Target, a DUF469 domain-containing protein from Betaproteobacteria: MLTSLSARKLARLNRRQRKKRHVAEFQELGFALSVSFHTPLDEAARDAYFDALIGTVEGLGLAYGGGDTGGFVTVSGRGSVSPAQRDSLLAWLRGWPAVAEARAGDWQDAWYGWN

Starting binder, a nanobody (VHH): QVQLQESGGGLVMTGGSLRLSCAVSGRTSSIWAMAWFRQAPGKEREFVSGMNWGSGRSYSADSVKDRFTISRDKTKNTVYLQMNSLKPEDTAVYYCAAFVRGSGGYKPEPANAKYWGQGTQVTVSS

Here is the predicted structure of the unmutated complex.
Amino acid sequence: MLTSLSARKLARLNRRQRKKRHVAEFQELGFALSVSFHTPLDEAARDAYFDALIGTVEGLGLAYGGGDTGGFVTVSGRGSVSPAQRDSLLAWLRGWPAVAEARAGDWQDAWYGWN
Amino acid sequence: QVQLQESGGGLVMTGGSLRLSCAVSGRTSSIWAMAWFRQAPGKEREFVSGMNWGSGRSYSADSVKDRFTISRDKTKNTVYLQMNSLKPEDTAVYYCAAFVRGSGGYKPEPANAKYWGQGTQVTVSS
């Protein structure tokens, strides 16, 4: 028997408990975002970038947290980030002149590391 | 640039409740999350409960997840920690922390918080 302790704990939860805890069929997903720049941004360029990033993220119905080169993206409301939302954000980032590379990590739990 | 002031700590009996408050002032526009941490004597500061400012999602440590609830009042710039069914092991200094865009990482660890309150003592007696 090689089941993890987490898997056994999940199997014991009823539907109401799974919904309250945001696990299994009620899990909500986001992703980690990584961004690199061609050269380090000065303060004015960084502020302009962040203002535009936050505006774009919010315009897609998403929320962003973290630093200027890496952070975490979730939907503003309930649910999971869609592949379309992720791809739109990446396309916008890749079109920003100062951005050398933008990458999304694997889907991760939006409720800060829920197991 | 951001000031955090905790209040609401005190002495309470096992099984009791307390509500901690964190008044947030200063340049709050860059805050993307707020969290409560606690530190018992001789132990390291540990995450208790946090809230993402943009999405409103919250996450609590396993030891408190069915007993403690983080919330906020946008009109008062105040974050709360409702602590129910308190146990002696909840005795600690509780700290409010702010996570700021462009400073630190996104995980709810002390090193990633930019601003800290002074802490408020919670003592749970048998």

Residues are numbered sequentially along each chain, not by an antibody scheme. The site includes a glycine-rich stretch of the target from Y64 to F72, a neighbouring helix carrying F50 and I54, a patch around E28 and V75 to G79, and the C-terminal tail from A110 onward.

At the outset, the binder's W32 in CDR1 lies against target G65 and G66. In CDR2, R57 forms a salt bridge with target E28, hydrogen-bonds to the backbone of V75, G77 and G79, and rests against A110 and W111, while binder Y59 meets target Y112. In CDR3, R101 leans on target F50 and I54, G102 shares a backbone hydrogen bond with target G66, and Y106 sits against target A32, G71 and F72.

Every structure and every change in binding described here comes from computation, and none has been measured at the bench. Each round makes one or more swaps in the binder and compares the result with the parent, the best design up to that point.

Round 1 makes S55Q+R57W in CDR2, and computed binding goes down sharply. The variant cannot be placed reliably on the target, so only the old contacts can guide us. Binder S55 merely grazes target T74, V75 and S76, whereas R57 is tied in by both charge and hydrogen bonds. Tryptophan cannot pair with the charge of target E28, which makes R57W the likelier culprit, though the two swaps are not separated here.

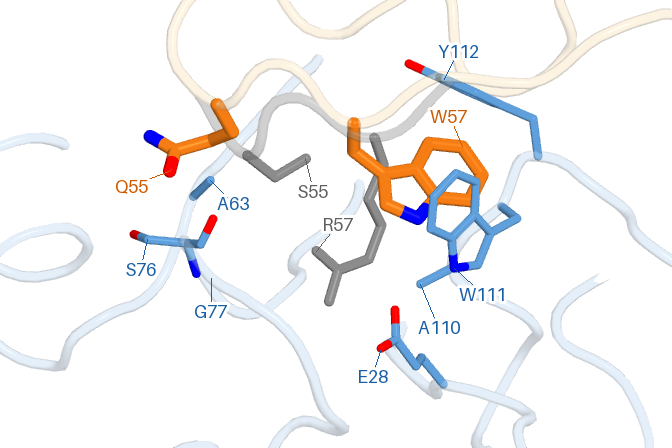
R57W and S55Q laid onto the parent's pose near target E28, S76, G77 and W111, with old side chains in gray, new ones in orange and target residues in blue. Throughout, dashed lines are the polar contacts of just the one model drawn; some don't hold up in repeat predictions, and the text doesn't count them.

Round 2 tries R57N alone. Again computed binding falls a long way, and the model settles on no dependable arrangement. Asparagine can donate hydrogen bonds, but it is short and neutral. The site probably needs arginine's full reach and charged tip to engage target E28 and the backbone from V75 to G79 together.

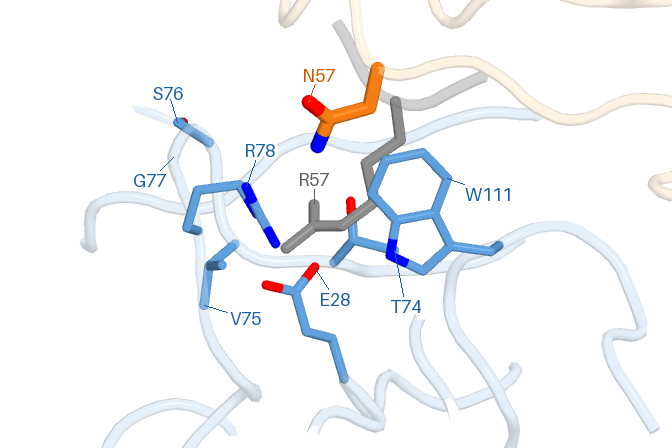
R57N laid onto the parent's pose, with target E28, V75, G77 and W111.

With R57T+S58Q in round 3, computed binding drops steeply. No trustworthy complex emerges. Binder S58 only brushes target W111, so it has little to lose, while threonine at 57 is as neutral as asparagine and shorter still. Losing the arginine could account for the result, although a cost from S58Q cannot be excluded.

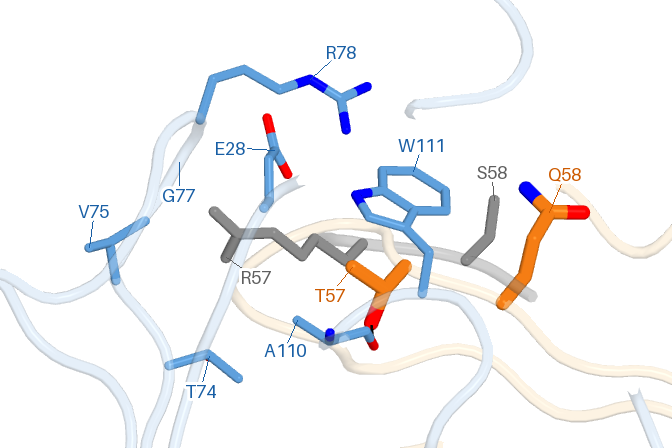
R57T and S58Q near target E28, V75, G77 and W111.

Round 4 turns to CDR1 with W32Y, and computed binding goes far down. The variant's position on the target is uncertain. In the parent, the tryptophan covers target G65 and G66. Glycines have no side chain, so they leave flat backbone exposed for a broad ring to lie on, and tyrosine's smaller ring may cover too little of it.

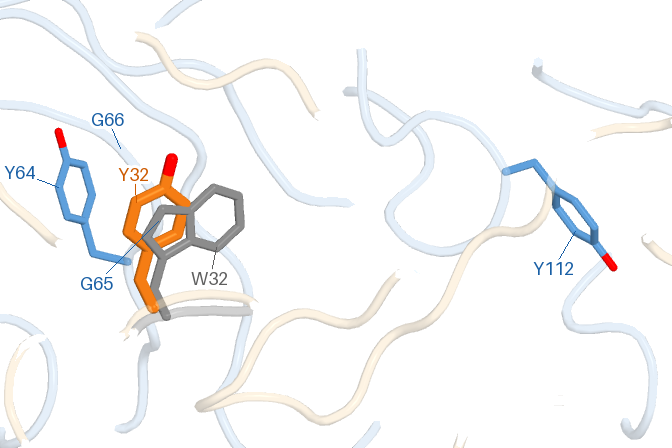
W32Y beside target Y64, G65 and G66.

Y59M, in round 5, sends computed binding down. The methionine in CDR2 keeps the tyrosine's contact with target Y112 and adds one with W114, so the contacts do not explain the loss. Touching more of the target is no guarantee of a better prediction. The starting design remains the parent.

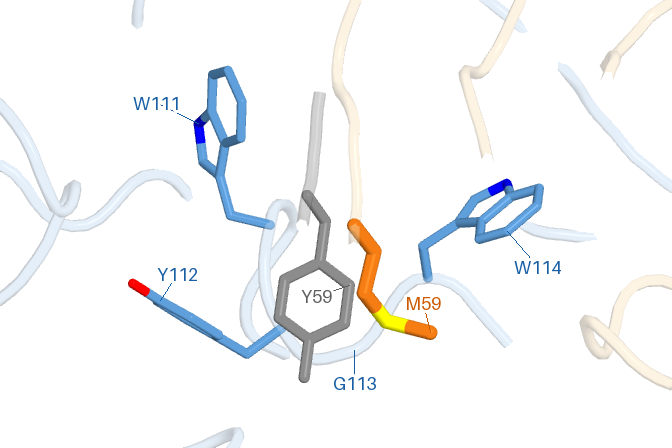
Y59M next to target W111, Y112 and W114.

Round 6 combines G50F+R101Y, and computed binding goes up. Binder position 50, in CDR2, has no steady contact as a glycine, but as a phenylalanine it meets target W114. Binder N52 and Y106 now touch that tryptophan too. In CDR3, Y101 keeps the contact with target I54 and trades target F50 for Y64. Gathering rings around W114 and putting an uncharged ring on a hydrophobic patch are both plausible gains, and this round cannot divide the credit. Both swaps pass into the new parent.

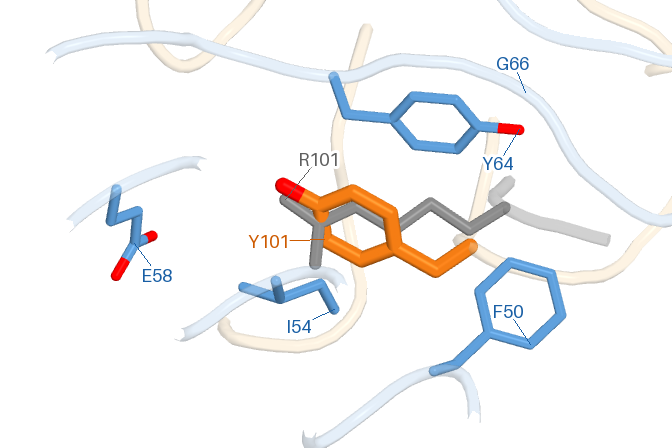
R101Y among target F50, I54 and Y64.

Round 7 puts G102V+G104R into CDR3, at a heavy cost to computed binding. In the parent, these glycines make backbone hydrogen bonds with target G66 and G67, respectively, and both bonds disappear. V102 leans on target R46 and F50 instead, and R104 only skims G67. Elsewhere, binder W32 gains a hydrogen bond to the backbone of target G66, and binder S55 loses its backbone bond to target R78. The loop seems to have slipped out of its close fit with the target's main chain, and either swap could be responsible.

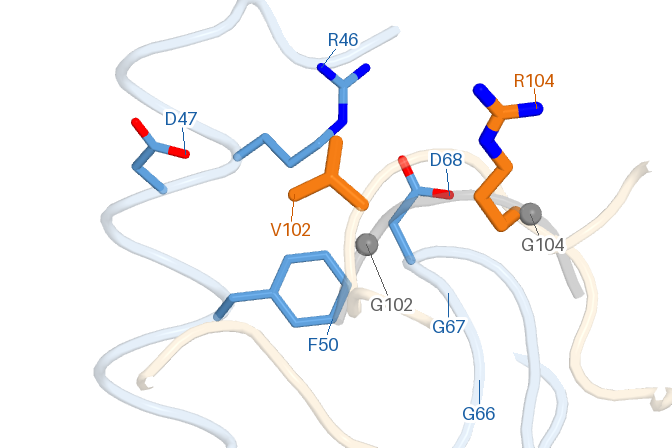
G102V and G104R near target R46, F50, G66 and G67.

In round 8, Y59V leaves computed binding about level. The parent's tyrosine touches target Y112, W114 and N115, while valine keeps Y112 and picks up target L2. The bond from binder S55 to target R78 is lost again, with no evident net cost. An aromatic ring therefore seems optional at 59, but the parent keeps its tyrosine.

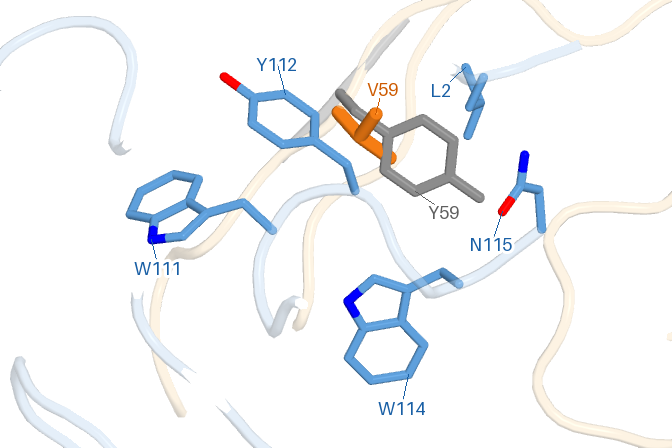
Y59V with target L2, Y112, W114 and N115.

Round 9 makes P108L in CDR3, and computed binding rises. Leucine touches target W114 as the proline does, and it adds a backbone hydrogen bond with that residue. Binder K107 also gains a hydrogen bond to the backbone of target N115, although binder Y59 loses touch with W114. Proline has no backbone NH and restricts the chain's shape, so replacing it probably lets this part of CDR3 pair with the target's tail. L108 is carried forward.

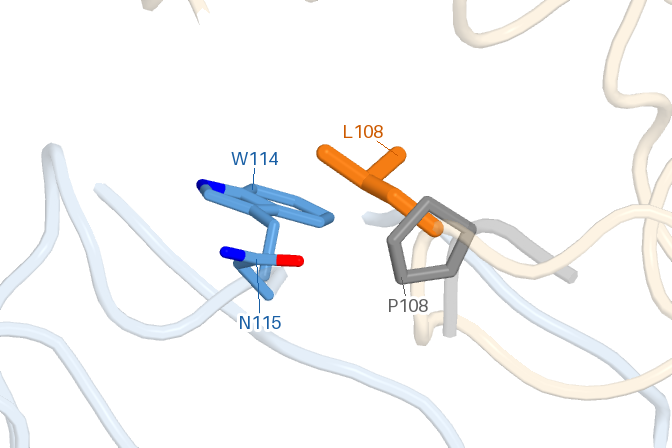
P108L beside target W114 and N115.

Round 10 enlarges the same residue with L108W, and computed binding goes down. The tryptophan keeps both the backbone bond and the contact with target W114, and it reaches N115 as well. No lost contact accounts for the decline, though the large ring may be awkward to accommodate beside the tail.

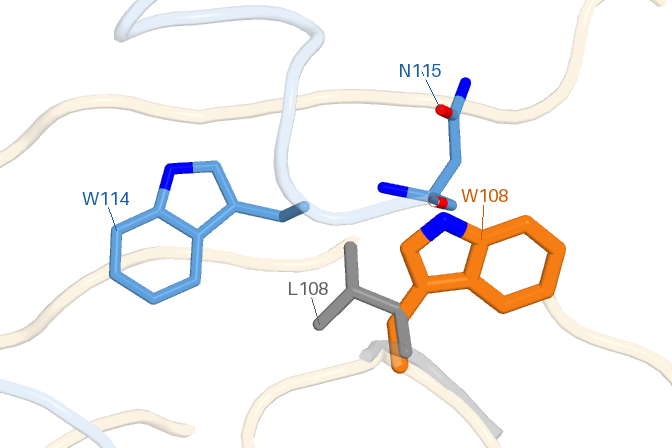
L108W beside target W114 and N115.

For W32Q+Y101L, in round 11, computed binding plunges. The model gives no reliable placement. In the parent, binder W32 spans target G65, G66 and W114, and binder Y101 covers target F50, I54 and Y64, so the swaps remove aromatic rings from two patches at once. Round 4 suggests that losing W32 could be enough, which leaves the effect of leucine at 101 unknown.

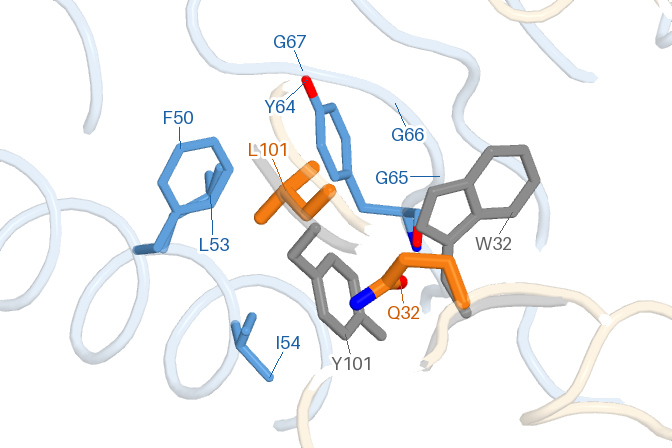
W32Q and Y101L laid onto the parent's pose near target F50, I54, Y64, G65 and G66.

Round 12 tests R57N in the current parent, and computed binding once more goes down sharply. As in round 2, no convincing complex forms without the arginine's links to target E28 and the backbone of V75, G77 and G79. The contacts gained around the target's tail apparently cannot make up for them.

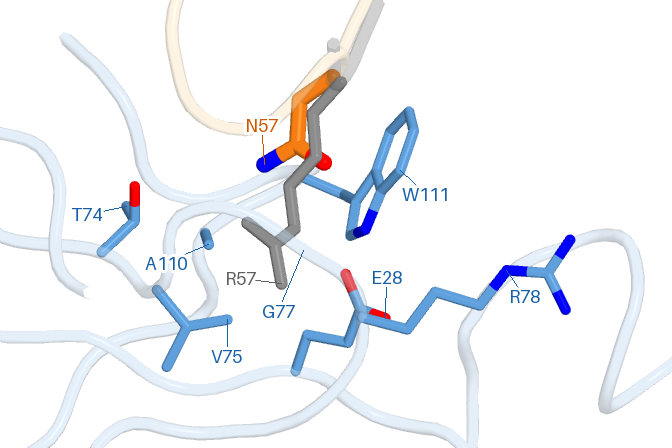
R57N near target E28, V75, G77 and W111.

Round 13 pairs Y59N+L108V, with little change in computed binding. Binder N59 still touches target Y112 and hydrogen-bonds to N115, giving up only the tyrosine's close packing against N115. Binder V108 retains leucine's backbone bond and contact with target W114. The smaller residues seem to do much the same work, and the parent stays as it is.

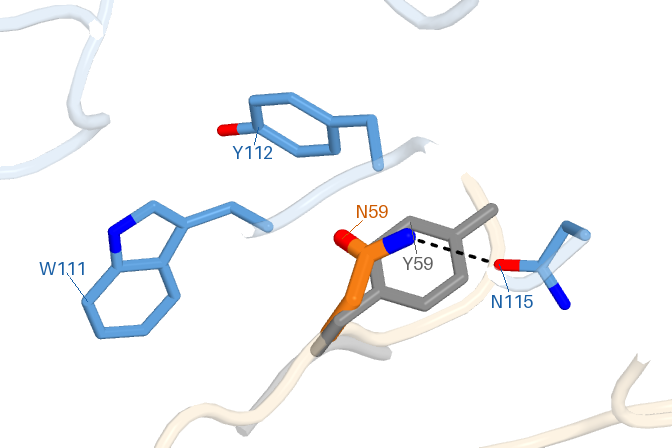
Y59N with target W111, Y112 and N115.

Y101V+Y106V, both in CDR3, take computed binding far down in round 14. V101 still reaches target F50, I54 and Y64, but V106 leaves the tyrosine's place against target G71, F72 and W114 and touches only G66. Hydrogen bonds also vanish between binder G104 and target G67, binder K107 and target N115, and binder L108 and target W114. This pattern suggests that Y106 braces the loop against the target, though neither swap is tested alone.

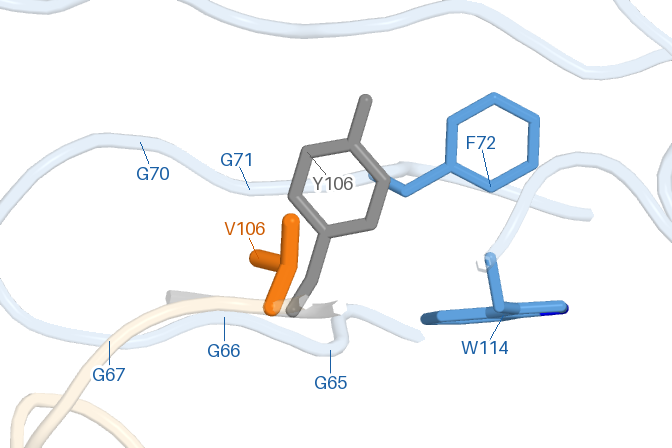
Y106V among target G66, G71, F72 and W114.

Round 15 makes G105S in CDR3, and computed binding holds roughly steady. The glycine makes only slight contact with target G66, and the serine is similarly marginal against G66 and G67. The backbone bond from binder G104 to target G67 is lost, which suggests that this bond is not decisive by itself. The swap is not kept.

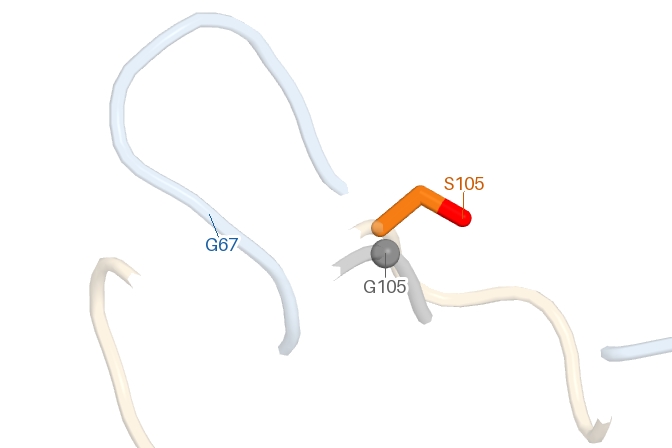
G105S near target G67.

L108I, in round 16, moves computed binding neither clearly up nor down. Isoleucine keeps the backbone hydrogen bond with target W114 but no longer packs against it. This supports the idea that leucine's advantage over proline lies mainly in the backbone. The parent retains L108.

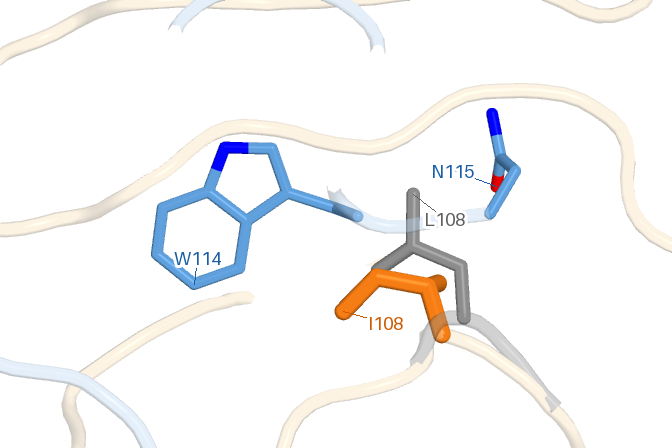
L108I beside target W114 and N115.

Round 17 makes G104F in CDR3, and computed binding goes up. Position 104 keeps its backbone bond with target G67, and the new ring makes no direct contact with the target. The changes lie elsewhere: binder G102 switches its backbone partner from target G66 to D68, binder Y101 gains a hydrogen bond to the backbone of target Y64, and binder D66, in the framework, forms a salt bridge with target R21. The benefit is probably indirect, perhaps because replacing a flexible glycine settles the loop in a better position. It also shows that a large side chain at 104 need not be harmful, so size there is an unlikely explanation for round 7. This variant becomes the parent.

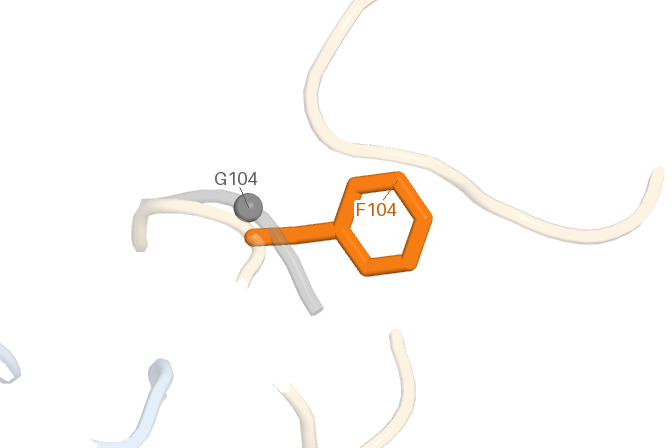
G104F, with no target residue close enough to be drawn.

Round 18 tries L108W in this parent, and computed binding declines. Tryptophan touches target W114 and N115, but this time the backbone bond with W114 is gone. Binder Y59 loses its hydrogen bond and packing with target N115, and the salt bridge from binder D66 to target R21 breaks, while binder R57 gains a hydrogen bond to target T74. Since round 10 goes the same way with the backbone bond intact, excess bulk is the more consistent inference.

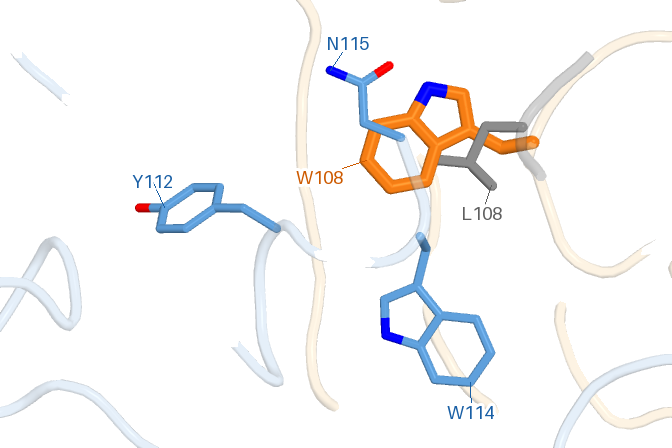
L108W with target Y112, W114 and N115.

The best design overall is the one from round 17, which carries G50F+R101Y+G104F+P108L. Its computed binding is far above that of the starting design, and its interface is predicted with confidence.

Final binder: QVQLQESGGGLVMTGGSLRLSCAVSGRTSSIWAMAWFRQAPGKEREFVSFMNWGSGRSYSADSVKDRFTISRDKTKNTVYLQMNSLKPEDTAVYYCAAFVYGSFGYKLEPANAKYWGQGTQVTVSS

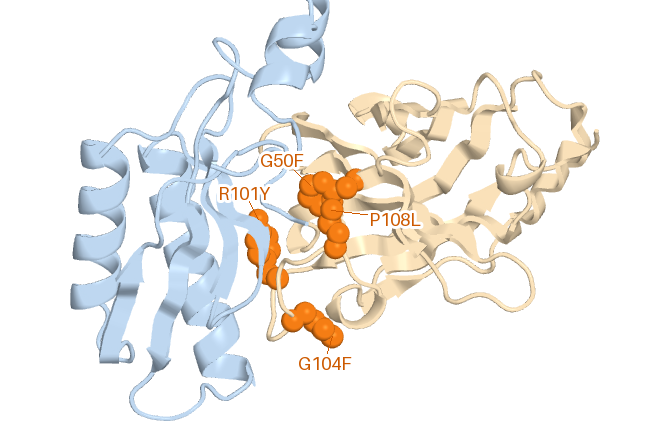
The whole final complex, with the target in pale blue, the binder in pale orange and the side chains that differ from the start as orange spheres.

For this target, the predictions favor keeping arginine at binder position 57, where it joins target E28 to the backbone of V75, G77 and G79, and tryptophan at 32, where it covers target G65 and G66. They favor aromatic residues around target W114, with F50 and Y106 of the binder alongside W32, and tyrosine at 101 against target F50, I54 and Y64. The evidence for binder positions 50, 101 and 106 comes only from paired swaps.

The predictions also favor a CDR3 that can hydrogen-bond along the target's backbone. The best design has glycine at 102, phenylalanine at 104 and leucine at 108, where isoleucine or valine appears to serve about as well. Position 59 accepts tyrosine, valine or asparagine, and 105 accepts serine. The choices to avoid are neutral replacements at 57, smaller side chains at 32, proline or tryptophan at 108, methionine at 59, and the combinations G102V+G104R and Y101V+Y106V.